Side-chain swaps in a minibinder against glutathione S-transferase

The target is a glutathione S-transferase from Pseudomonadota, possibly one domain of the full protein. Its binding site combines strands, which offer several hydrophobic side chains, with neighbouring loops and helices that carry many charges.

Target sequence: MVLLVHHSISPQSRKVRLIMAEKKMLFVLKEEEPWKLSQDILDINPSGDLPVLVFDGKVVAGNYAVTEYLEESNPQYKLLPEEPVARAEVRRIMDWFDTKFFNEVYKYIVAEKIIKRFQLKQAPNSKILKAGLNNLKFHMEYIDYLADRNNYLAGKNLTLADLTVAAHLSIIDYLGDIPWNDYKNAKLWYAKIKSRPSFKDILKDNIRGISPSANYSNLDF

Starting binder, 88 residues: MSPKQKRIVAESERITNKNEAIAAELEGRPLTPRQADIVQKMKMAVALLKELLAGMKNAKSADEFMAFYFMFKFVKGAFEQLLEKFNQ

The two are predicted to dock like this:
């Protein structure tokens, strides 16, 4: 049994929660506020980044390291394909969302609506939100394209690519900012991921002071 | 074990026993499905506290002891967060 130090606004943490649930792992969650950089988190992870996986007196820190560790150490329910080019395609999609989407969408929408509220106690800037929503359209078009080509984003089977993208979208969906009706293939794909048992606890998340959108937990959204 | 380590273990035992008693008392109530889920997670946290306490007692170095203790502190906080959610 393992401990995950996480936060519900962290798409990297949400991805690791999905991975562990898909692999049928037992785990305990400890929520930490990433904007506070508590000494307790710095004592186990000097970078202060979430998520942090803790087990048997050991620590694996950070999105990439935790993801790779879980895949290597829990080979039941593999989330990466065997063929190297297919593995590279999964990782390409993961990197796209962990960097490009994160920088272009998350940092505009989530930072303004959630982090700025908690860290700076300031209202969101409407120009920044508009830019983030415009950037989101490009990424939604790309997801819609990928979902049209295959059963899942990186091929015919569920992979780390699907869990990564779903984790990033889920926090935007919490805020009600995903224009699902404009992207029907992406919507059908997300409904498929959202209906999995691994997603159940994600849908129960409640960010203190910020109610989820009306359809966040609704499987028939 | 150093005098500091002995104090940490004693307090950790007290916390573990207290949290086990809280989880057992809540489990004995009529529970909603939401509350039952939270209590199950509390019981998992107590089981992990017991594992970490054993790790502290059997640690082979001060560094290993502190690694188990840091993890124990996080799991203690996880239990407290679950109790807060139960009361909502």
């Amino acid at each position: 049994m393992v401990l995950l130090v996480h936060h519900s606004i962290s798409p990297q943490s949400r991805k690791v929660r999905l991975i562990m649930a898909e692999k049928k792992m037992l785990f305990v969650l400890k929520e930490e506020e990433p904007w506070k950089l508590s000494q307790d988190i710095l004592d186990i992870n000097p970078s202060g980044d979430l998520p942090v996986l803790v087990f048997d007196g050991k620590v694996v820190a950070g999105n990439y390291a935790v993801t790779e560790y879980l895949e290597e150490s829990n080979p039941q329910y593999k989330l990466l394909p065997e063929e190297p080019v297919a593995r590279a395609e999964v990782r390409r999609i993961m990197d796209w969302f962990d960097t490009k989407f994160f920088n272009e969408v998350y940092k505009y929408i989530v930072a303004e609506k959630i982090i700025k509220r908690f860290q700076l106690k300031q209202a969101p800037n409407s120009k920044i939100l508009k830019a983030g929503l415009n950037n989101l359209k490009f990424h939604m078009e790309y997801i819609d394209y990928l979902a049209d080509r295959n059963n899942y984003l990186a091929g015919k089977n569920l992979t780390l690519a699907d869990l990564t993208v779903a984790a990033h979208l889920s926090i935007i969906d919490y805020l009600g900012d995903i224009p699902w009706n404009d992207y029907k293939n992406a919507k059908l794909w997300y409904a498929k991921i959202k209906s999995r048992p691994s997603f159940k606890d994600i849908l129960k998340d409640n960010i203190r002071g910020i109610s989820p959108s009306a359809n966040y937990s609704n499987l028939d959204f | 074990m150093s005098p500091k380590q002995k104090r940490i273990v004693a307090e950790s035992e007290r916390i573990t026993n207290k949290n086990e008693a809280i989880a057992a008392e809540l489990e004995g109530r009529p529970l909603t499905p939401r509350q039952a889920d939270i209590v199950q997670k509390m019981k998992m946290a107590v089981a992990l506290l017991k594992e970490l306490l054993a790790g502290m007692k059997n640690a082979k170095s001060a560094d290993e002891f502190m690694a188990f203790y840091f993890m124990f502190k996080f799991v203690k906080g996880a239990f407290e967060q679950l109790l807060e959610k139960f009361n909502q």

The binder's second helix faces target M1, V28, D201 and K204, while its third crosses target L3, K30, I44 and G57. All structures here, and all verdicts on whether binding rises, falls or holds, come from computation rather than measurement. Each trial makes one or more swaps in the parent, the best binder so far.

1. Problem: On helix 3, binder F74 lies against target L3, V5, K30, E32, D40, I41 and I44, while binder V75 meets target L3 and binder A78 meets target K30. Can one order F74->E/V75->W/A78->Y without worrying about losing binding? Solution: No, predicted binding drops sharply, and no reliable bound structure emerges. Burying a charge and crowding its neighbours could both hurt, but the effects cannot be separated.

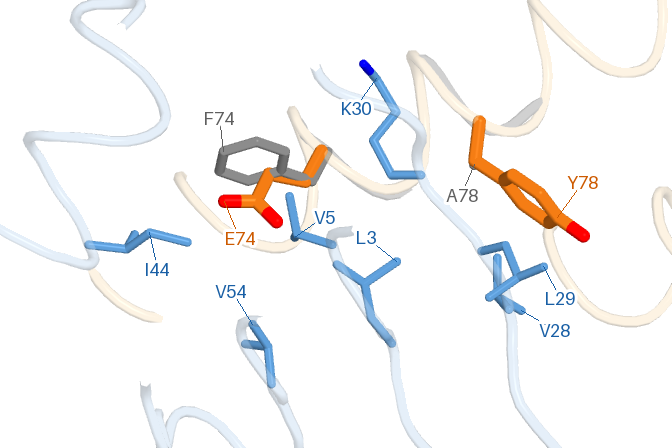
F74->E/A78->Y overlaid on the parent's pose, with old side chains gray, new ones orange, and target residues including L3, V5 and K30 blue. These views use one predicted model apiece and draw its polar contacts as dashes; some don't hold up in repeat predictions, and the text doesn't count them.

2. Problem: Binder G77, on helix 3, only grazes target K30. Is binding better after G77->N, or not? Solution: It is predicted to be much worse. The asparagine rests against target K30, and this added contact does not explain the loss.

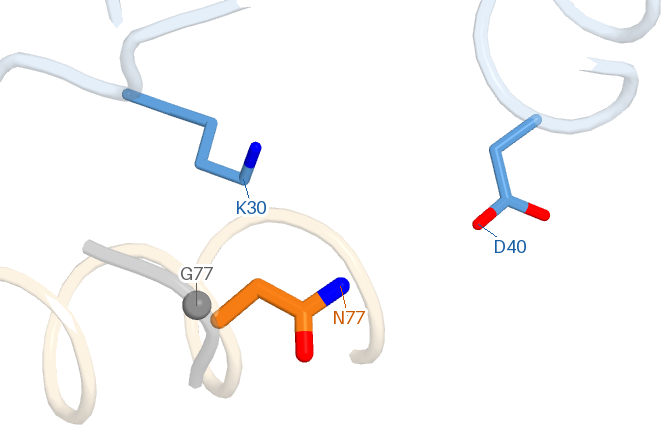
G77->N beside target K30 and D40.

3. Problem: Binder A45, on helix 2, brushes target V28. Binder F74 fills the patch around target L3 and I44, and binder G77 skims target K30. Is this binder improved by A45->R/F74->N/G77->N? Solution: It appears not; computed binding worsens greatly. The binder cannot be placed with confidence. G77->N is harmful alone, and removing the aromatic ring probably adds to the damage.

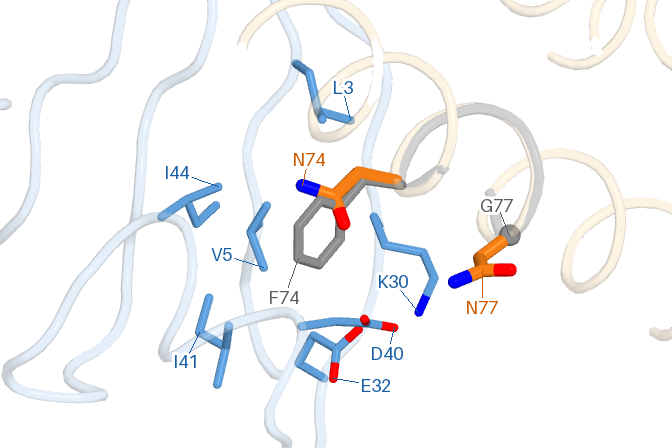
F74->N/G77->N overlaid on the parent's pose, near target L3, K30 and I44.

4. Problem: The ring of binder F74 touches acidic target E32 and D40 as well as hydrophobic residues. Does F74->R damage binding to the target? Solution: It does; predicted binding suffers badly, leaving no dependable pose. Any attraction to the acids probably cannot repay the cost of putting a charge among leucine, valine and isoleucine side chains.

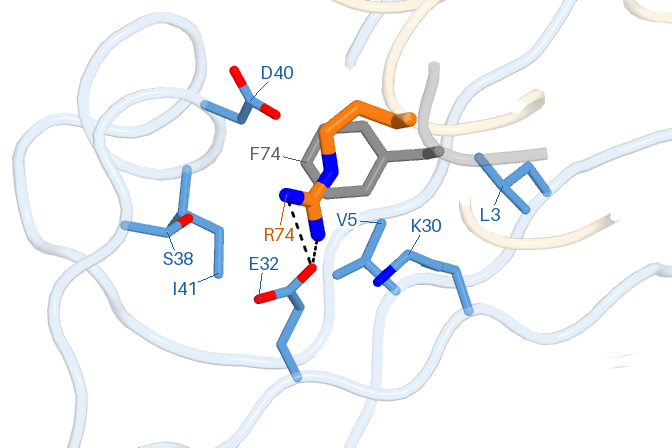
F74->R with target L3, V5, E32 and D40.

5. Problem: The methyl group of binder A78 sits against target K30. Could A78->W give the binder a tighter hold? Solution: No, the modelled hold is far looser, and the bound arrangement is uncertain. The large indole likely lacks room where helix 3 lies close to the target strand.

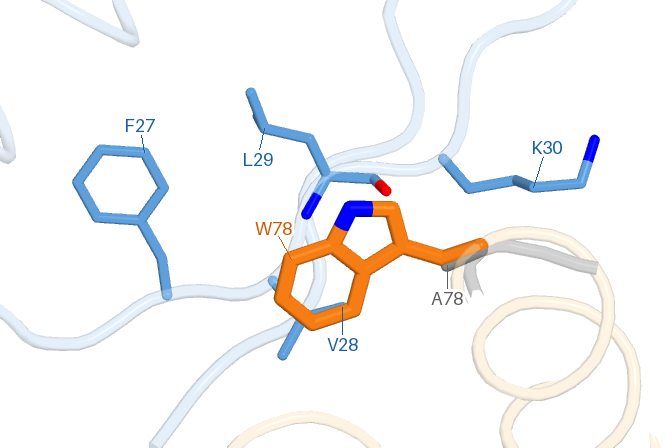
A78->W overlaid on the parent's pose, beside target V28, L29 and K30.

6. Problem: Binder L48, on helix 2, contacts target V28. Imagine a binder that differs from the parent only by L48->V. How would its affinity compare? Solution: Predicted affinity is much lower. Valine meets target M1 instead, and despite some new contacts elsewhere, binder D37, F68 and M71 lose target K204, D56 and F55, respectively. Leucine's longer reach may help seat both helices.

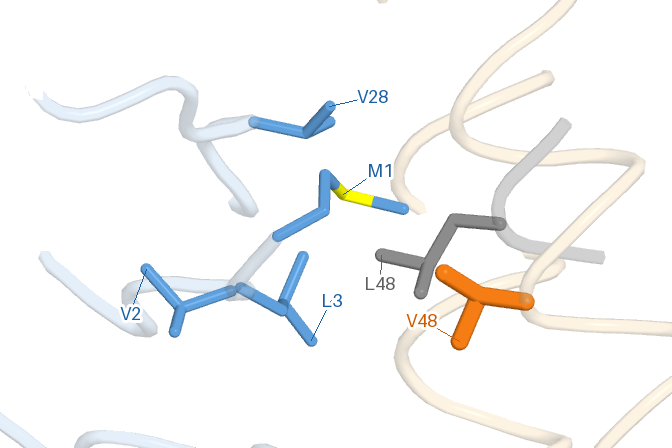
L48->V among target M1, V2, L3 and V28.

7. Problem: On helix 3, binder F68 covers target loop residues D56 and G57, binder F74 occupies the hydrophobic patch, and binder A78 adjoins target K30. Can one order F68->L/F74->W/A78->L without risking binding? Solution: No, binding is expected to fall steeply. No trustworthy pose results. All three positions stay hydrophobic, which suggests that shape matters too.

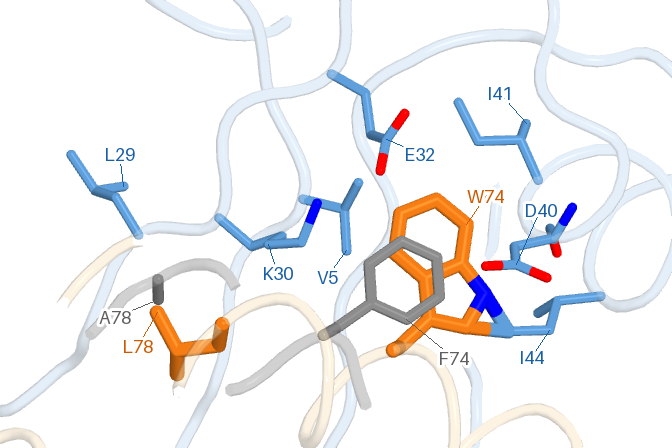
F74->W/A78->L near target V5, K30, I41 and I44.

8. Problem: On helix 2, binder D37 forms a salt bridge with target K204 but lies near the like charge of target D201. Binder A47 grazes target M1, and binder A78 meets target K30. Is binding better after D37->Q/A47->K/A78->F, or not? Solution: Not better; it is predicted to be about unchanged, so the parent stays. The binder sits differently, and none of the new side chains keeps a steady target contact. The result therefore does not show that phenylalanine fits the original interface.

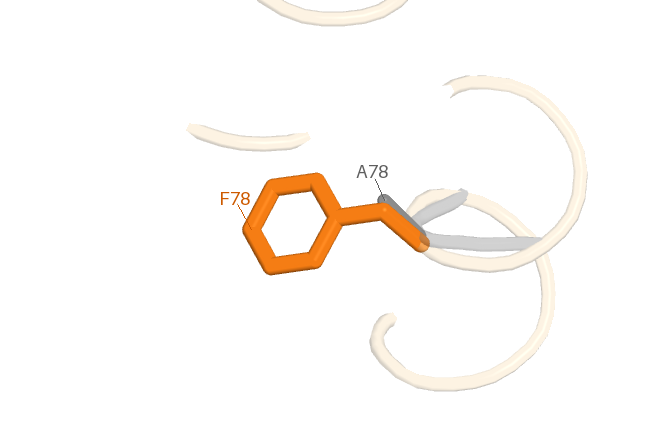
A78->F with the old binder overlaid on the new pose and no target residue near enough to draw.

9. Problem: Binder K73, on helix 3, pairs with target D40. Binder F68 covers target D56 and G57, and binder A78 touches target K30. Is this binder improved by F68->W/K73->I/A78->R? Solution: It appears not; computed binding hardly changes, and the swaps are not kept. Tryptophan retains the loop contacts, isoleucine scarcely reaches target D40, and arginine finds no steady partner. The pose shifts, breaking the salt bridges to target D201 and K204. New contacts from binder E64, M66 and A67 to target G57, D43 and K58, respectively, may compensate.

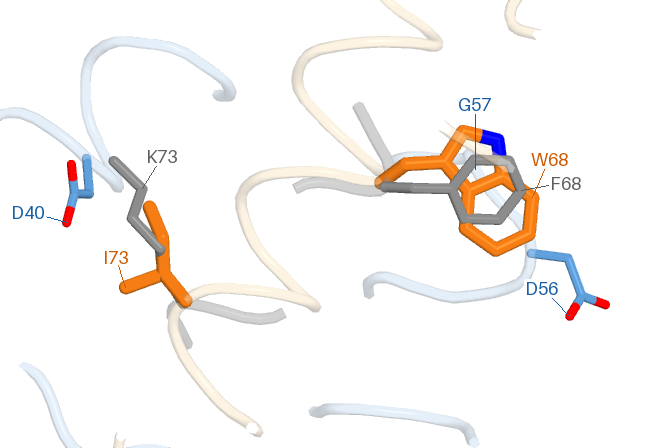
F68->W/K73->I with target D40, D56 and G57.

10. Problem: Binder L48 touches target V28. On helix 3, binder F70 lies on target D43 and I44, while binder Q81 contacts target K30 and E31 and hydrogen-bonds to the latter's backbone. Does L48->D/F70->M/Q81->M damage binding? Solution: It does; modelled binding suffers heavily. In a different pose, aspartate just brushes target M1, binder M70 meets target D40 and I44, and binder M81 has no lasting contact. Losing the leucine's packing and the hydrogen bond are both plausible causes.

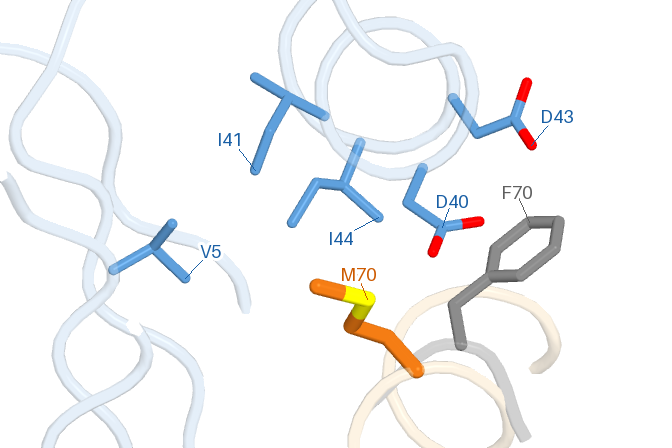
F70->M beside target D40, D43 and I44.

11. Problem: The amide of binder Q81 bonds to the backbone of target E31. Could Q81->L give a tighter hold? Solution: No, a much looser hold is predicted. Leucine still lies against target K30, but its side chain cannot hydrogen-bond, so the lost link to target E31 is the likely cost.

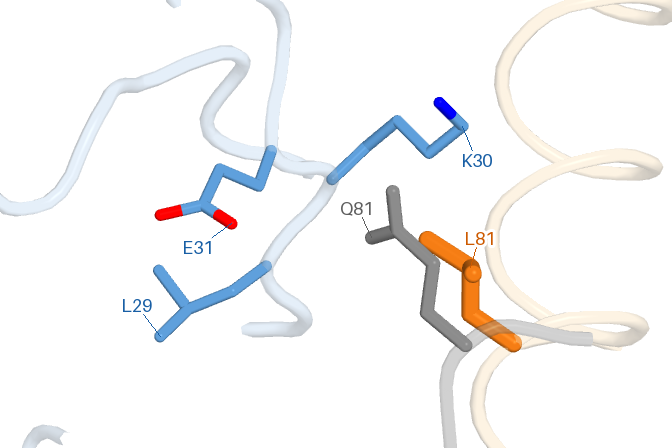
Q81->L beside target L29, K30 and E31.

12. Problem: Binder A78 nestles against target K30. If A78->L were the only difference from the parent, how would affinity compare? Solution: Computed affinity is far lower. The new leucine contacts target V28 instead, binder L48 gains target M1, and the salt bridges to target D201 and K204 disappear. Extra bulk here seems to displace the binder, a change that accompanying swaps may have offset in trials 8 and 9.

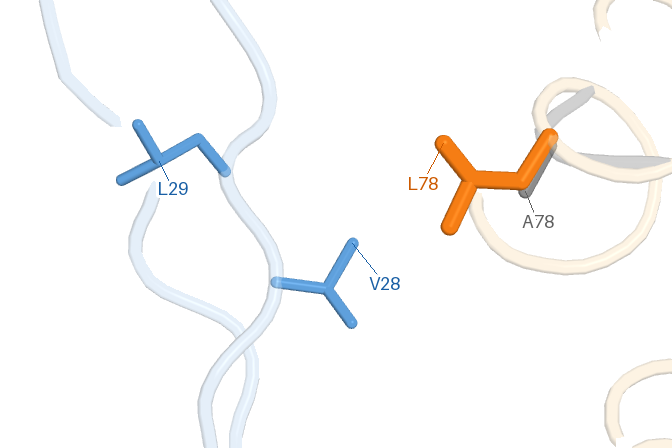
A78->L near target V28 and L29, with the old binder overlaid on the new pose.

13. Problem: Binder F70 rests on target D43 and I44. Can one order F70->Q without fear of losing binding? Solution: Yes, predicted binding improves greatly, and this variant becomes the parent. Glutamine only skims target D43, while binder L48 gains contact with target M1. A polar amide may suit the neighbouring acid better than a phenyl ring does, though the contacts alone do not explain so large a gain.

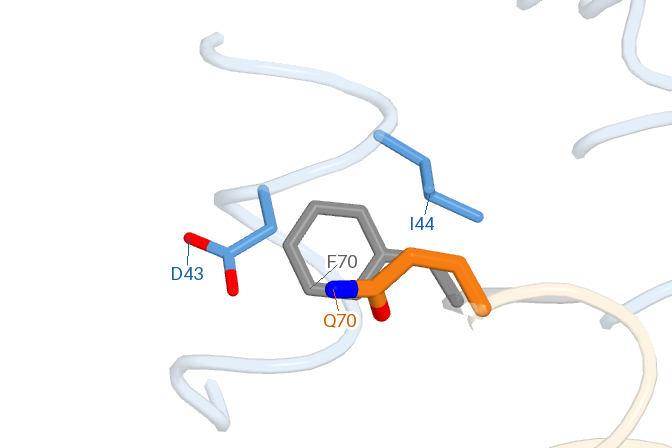
F70->Q beside target D43 and I44.

14. Problem: Binder L48 now touches target M1 and V28, binder A67 on helix 3 meets target G57, and binder Q81 lies along target K30 and E31. Is binding better after L48->Y/A67->S/Q81->N, or not? Solution: It is computed to be far worse. Tyrosine adds packing and a backbone hydrogen bond at target V2, but serine nearly loses target G57, and asparagine keeps its hydrogen bond without the packing. Among other changes, binder D37 loses its bridge to target K204. The losses apparently outweigh the gains.

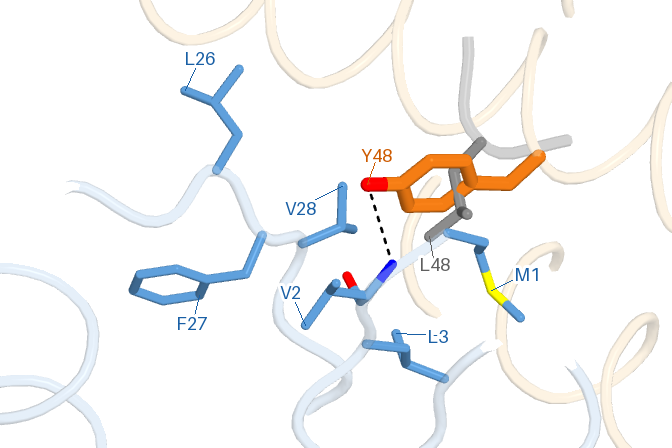
L48->Y among target M1, V2 and V28.

15. Problem: Binder F74 still lies among target L3, V5, I41 and I44. Is this binder improved by F74->H? Solution: It appears not; predicted binding worsens severely, with no credible pose. Histidine is aromatic but smaller and more polar, so a ring alone is probably not enough for this patch.

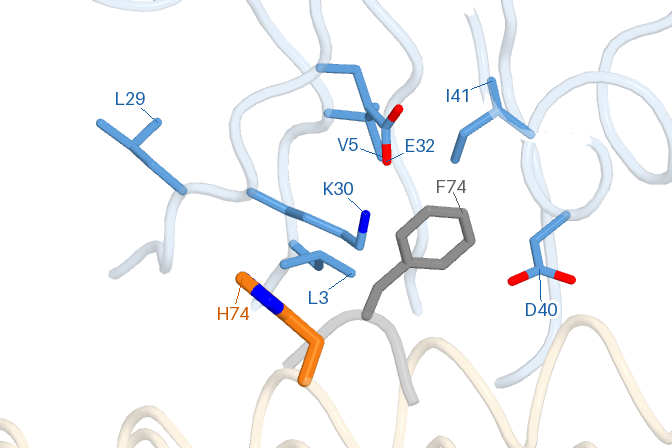
F74->H with target L3, V5, K30 and I41.

16. Problem: On helix 2, binder K41 forms a salt bridge with target D201, and binder E51 grazes target M1. Binder A67 sits on target G57. Does K41->Y/E51->L/A67->D damage binding? Solution: It does; expected binding falls a long way, and the complex cannot be modelled reliably. Removing the bridge or placing an acid near target D56 could be responsible, but neither is tested alone.

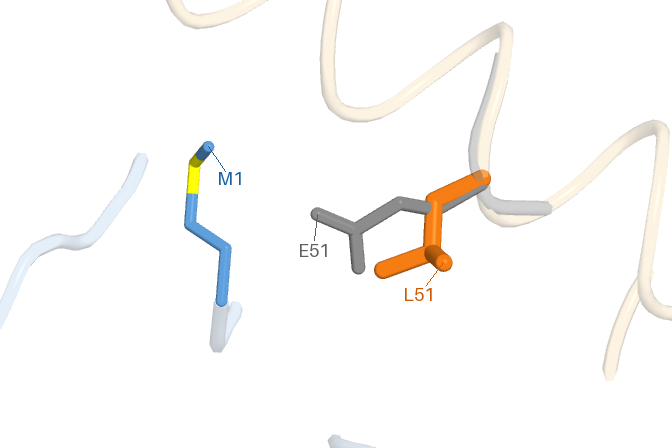
E51->L overlaid on the parent's pose, beside target M1.

17. Problem: On helix 2, binder M44 contacts target M1, L26 and F27, binder E51 brushes target M1, and binder L52 has no steady target partner. Could M44->N/E51->Q/L52->S give a tighter hold? Solution: Yes, a tighter hold is predicted, and all three swaps are kept. Asparagine retains only target M1, glutamine still brushes it, and serine stays clear. Binder L48 gains target L3 as binder M71 loses it. These contacts offer no clear explanation, and no single swap can take the credit.

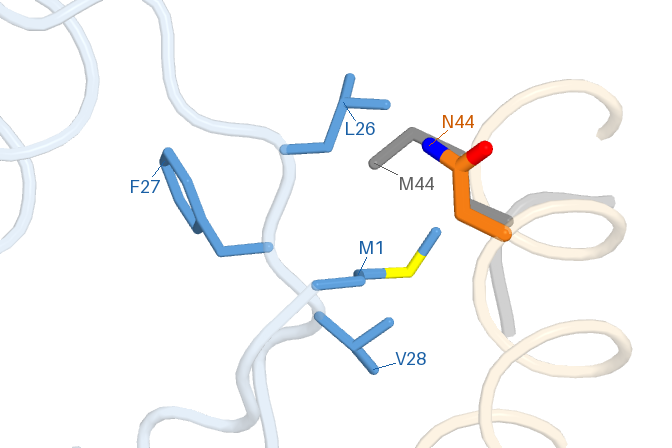
M44->N near target M1, L26, F27 and V28.

The best design carries M44->N/E51->Q/L52->S/F70->Q. It has a confidently modelled interface and is predicted to bind far better than the start.

Final binder: MSPKQKRIVAESERITNKNEAIAAELEGRPLTPRQADIVQKMKNAVALLKQSLAGMKNAKSADEFMAFYQMFKFVKGAFEQLLEKFNQ

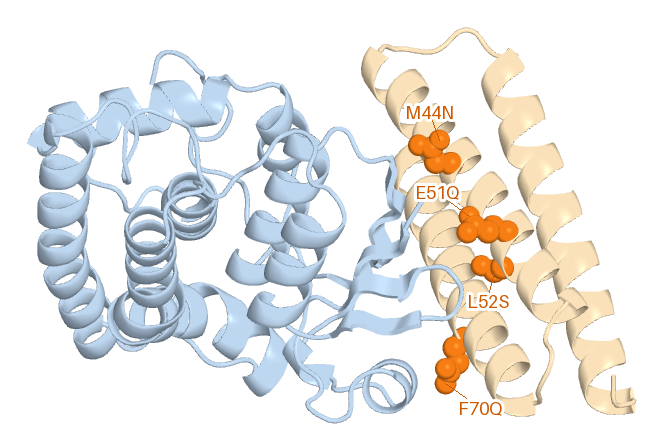
The whole final complex, with the target pale blue, the binder pale orange, and side chains that differ from the start as orange spheres.

The predictions favor an interface built around phenylalanine at binder position 74, set against target L3, V5, I41 and I44. They also favor leucine at binder position 48, reaching target M1, L3 and V28, and glutamine at binder position 81, which both packs and hydrogen-bonds at target E31. Binder A67, F68 and M71 supply nonpolar contact along target V54 to G57. Binder D37, K41 and E84 form salt bridges with target K204, D201 and R208, respectively, though their individual worth is untested.

More hydrophobic contact is not always favored: glutamine outperforms phenylalanine at binder position 70, and polar residues at 44, 51 and 52 help as a group. On the binder, the predictions argue against charged or polar replacements at 74, a shorter side chain at 48, loss of the amide at 81, and added bulk at G77 or A78, where helix 3 passes close to target K30.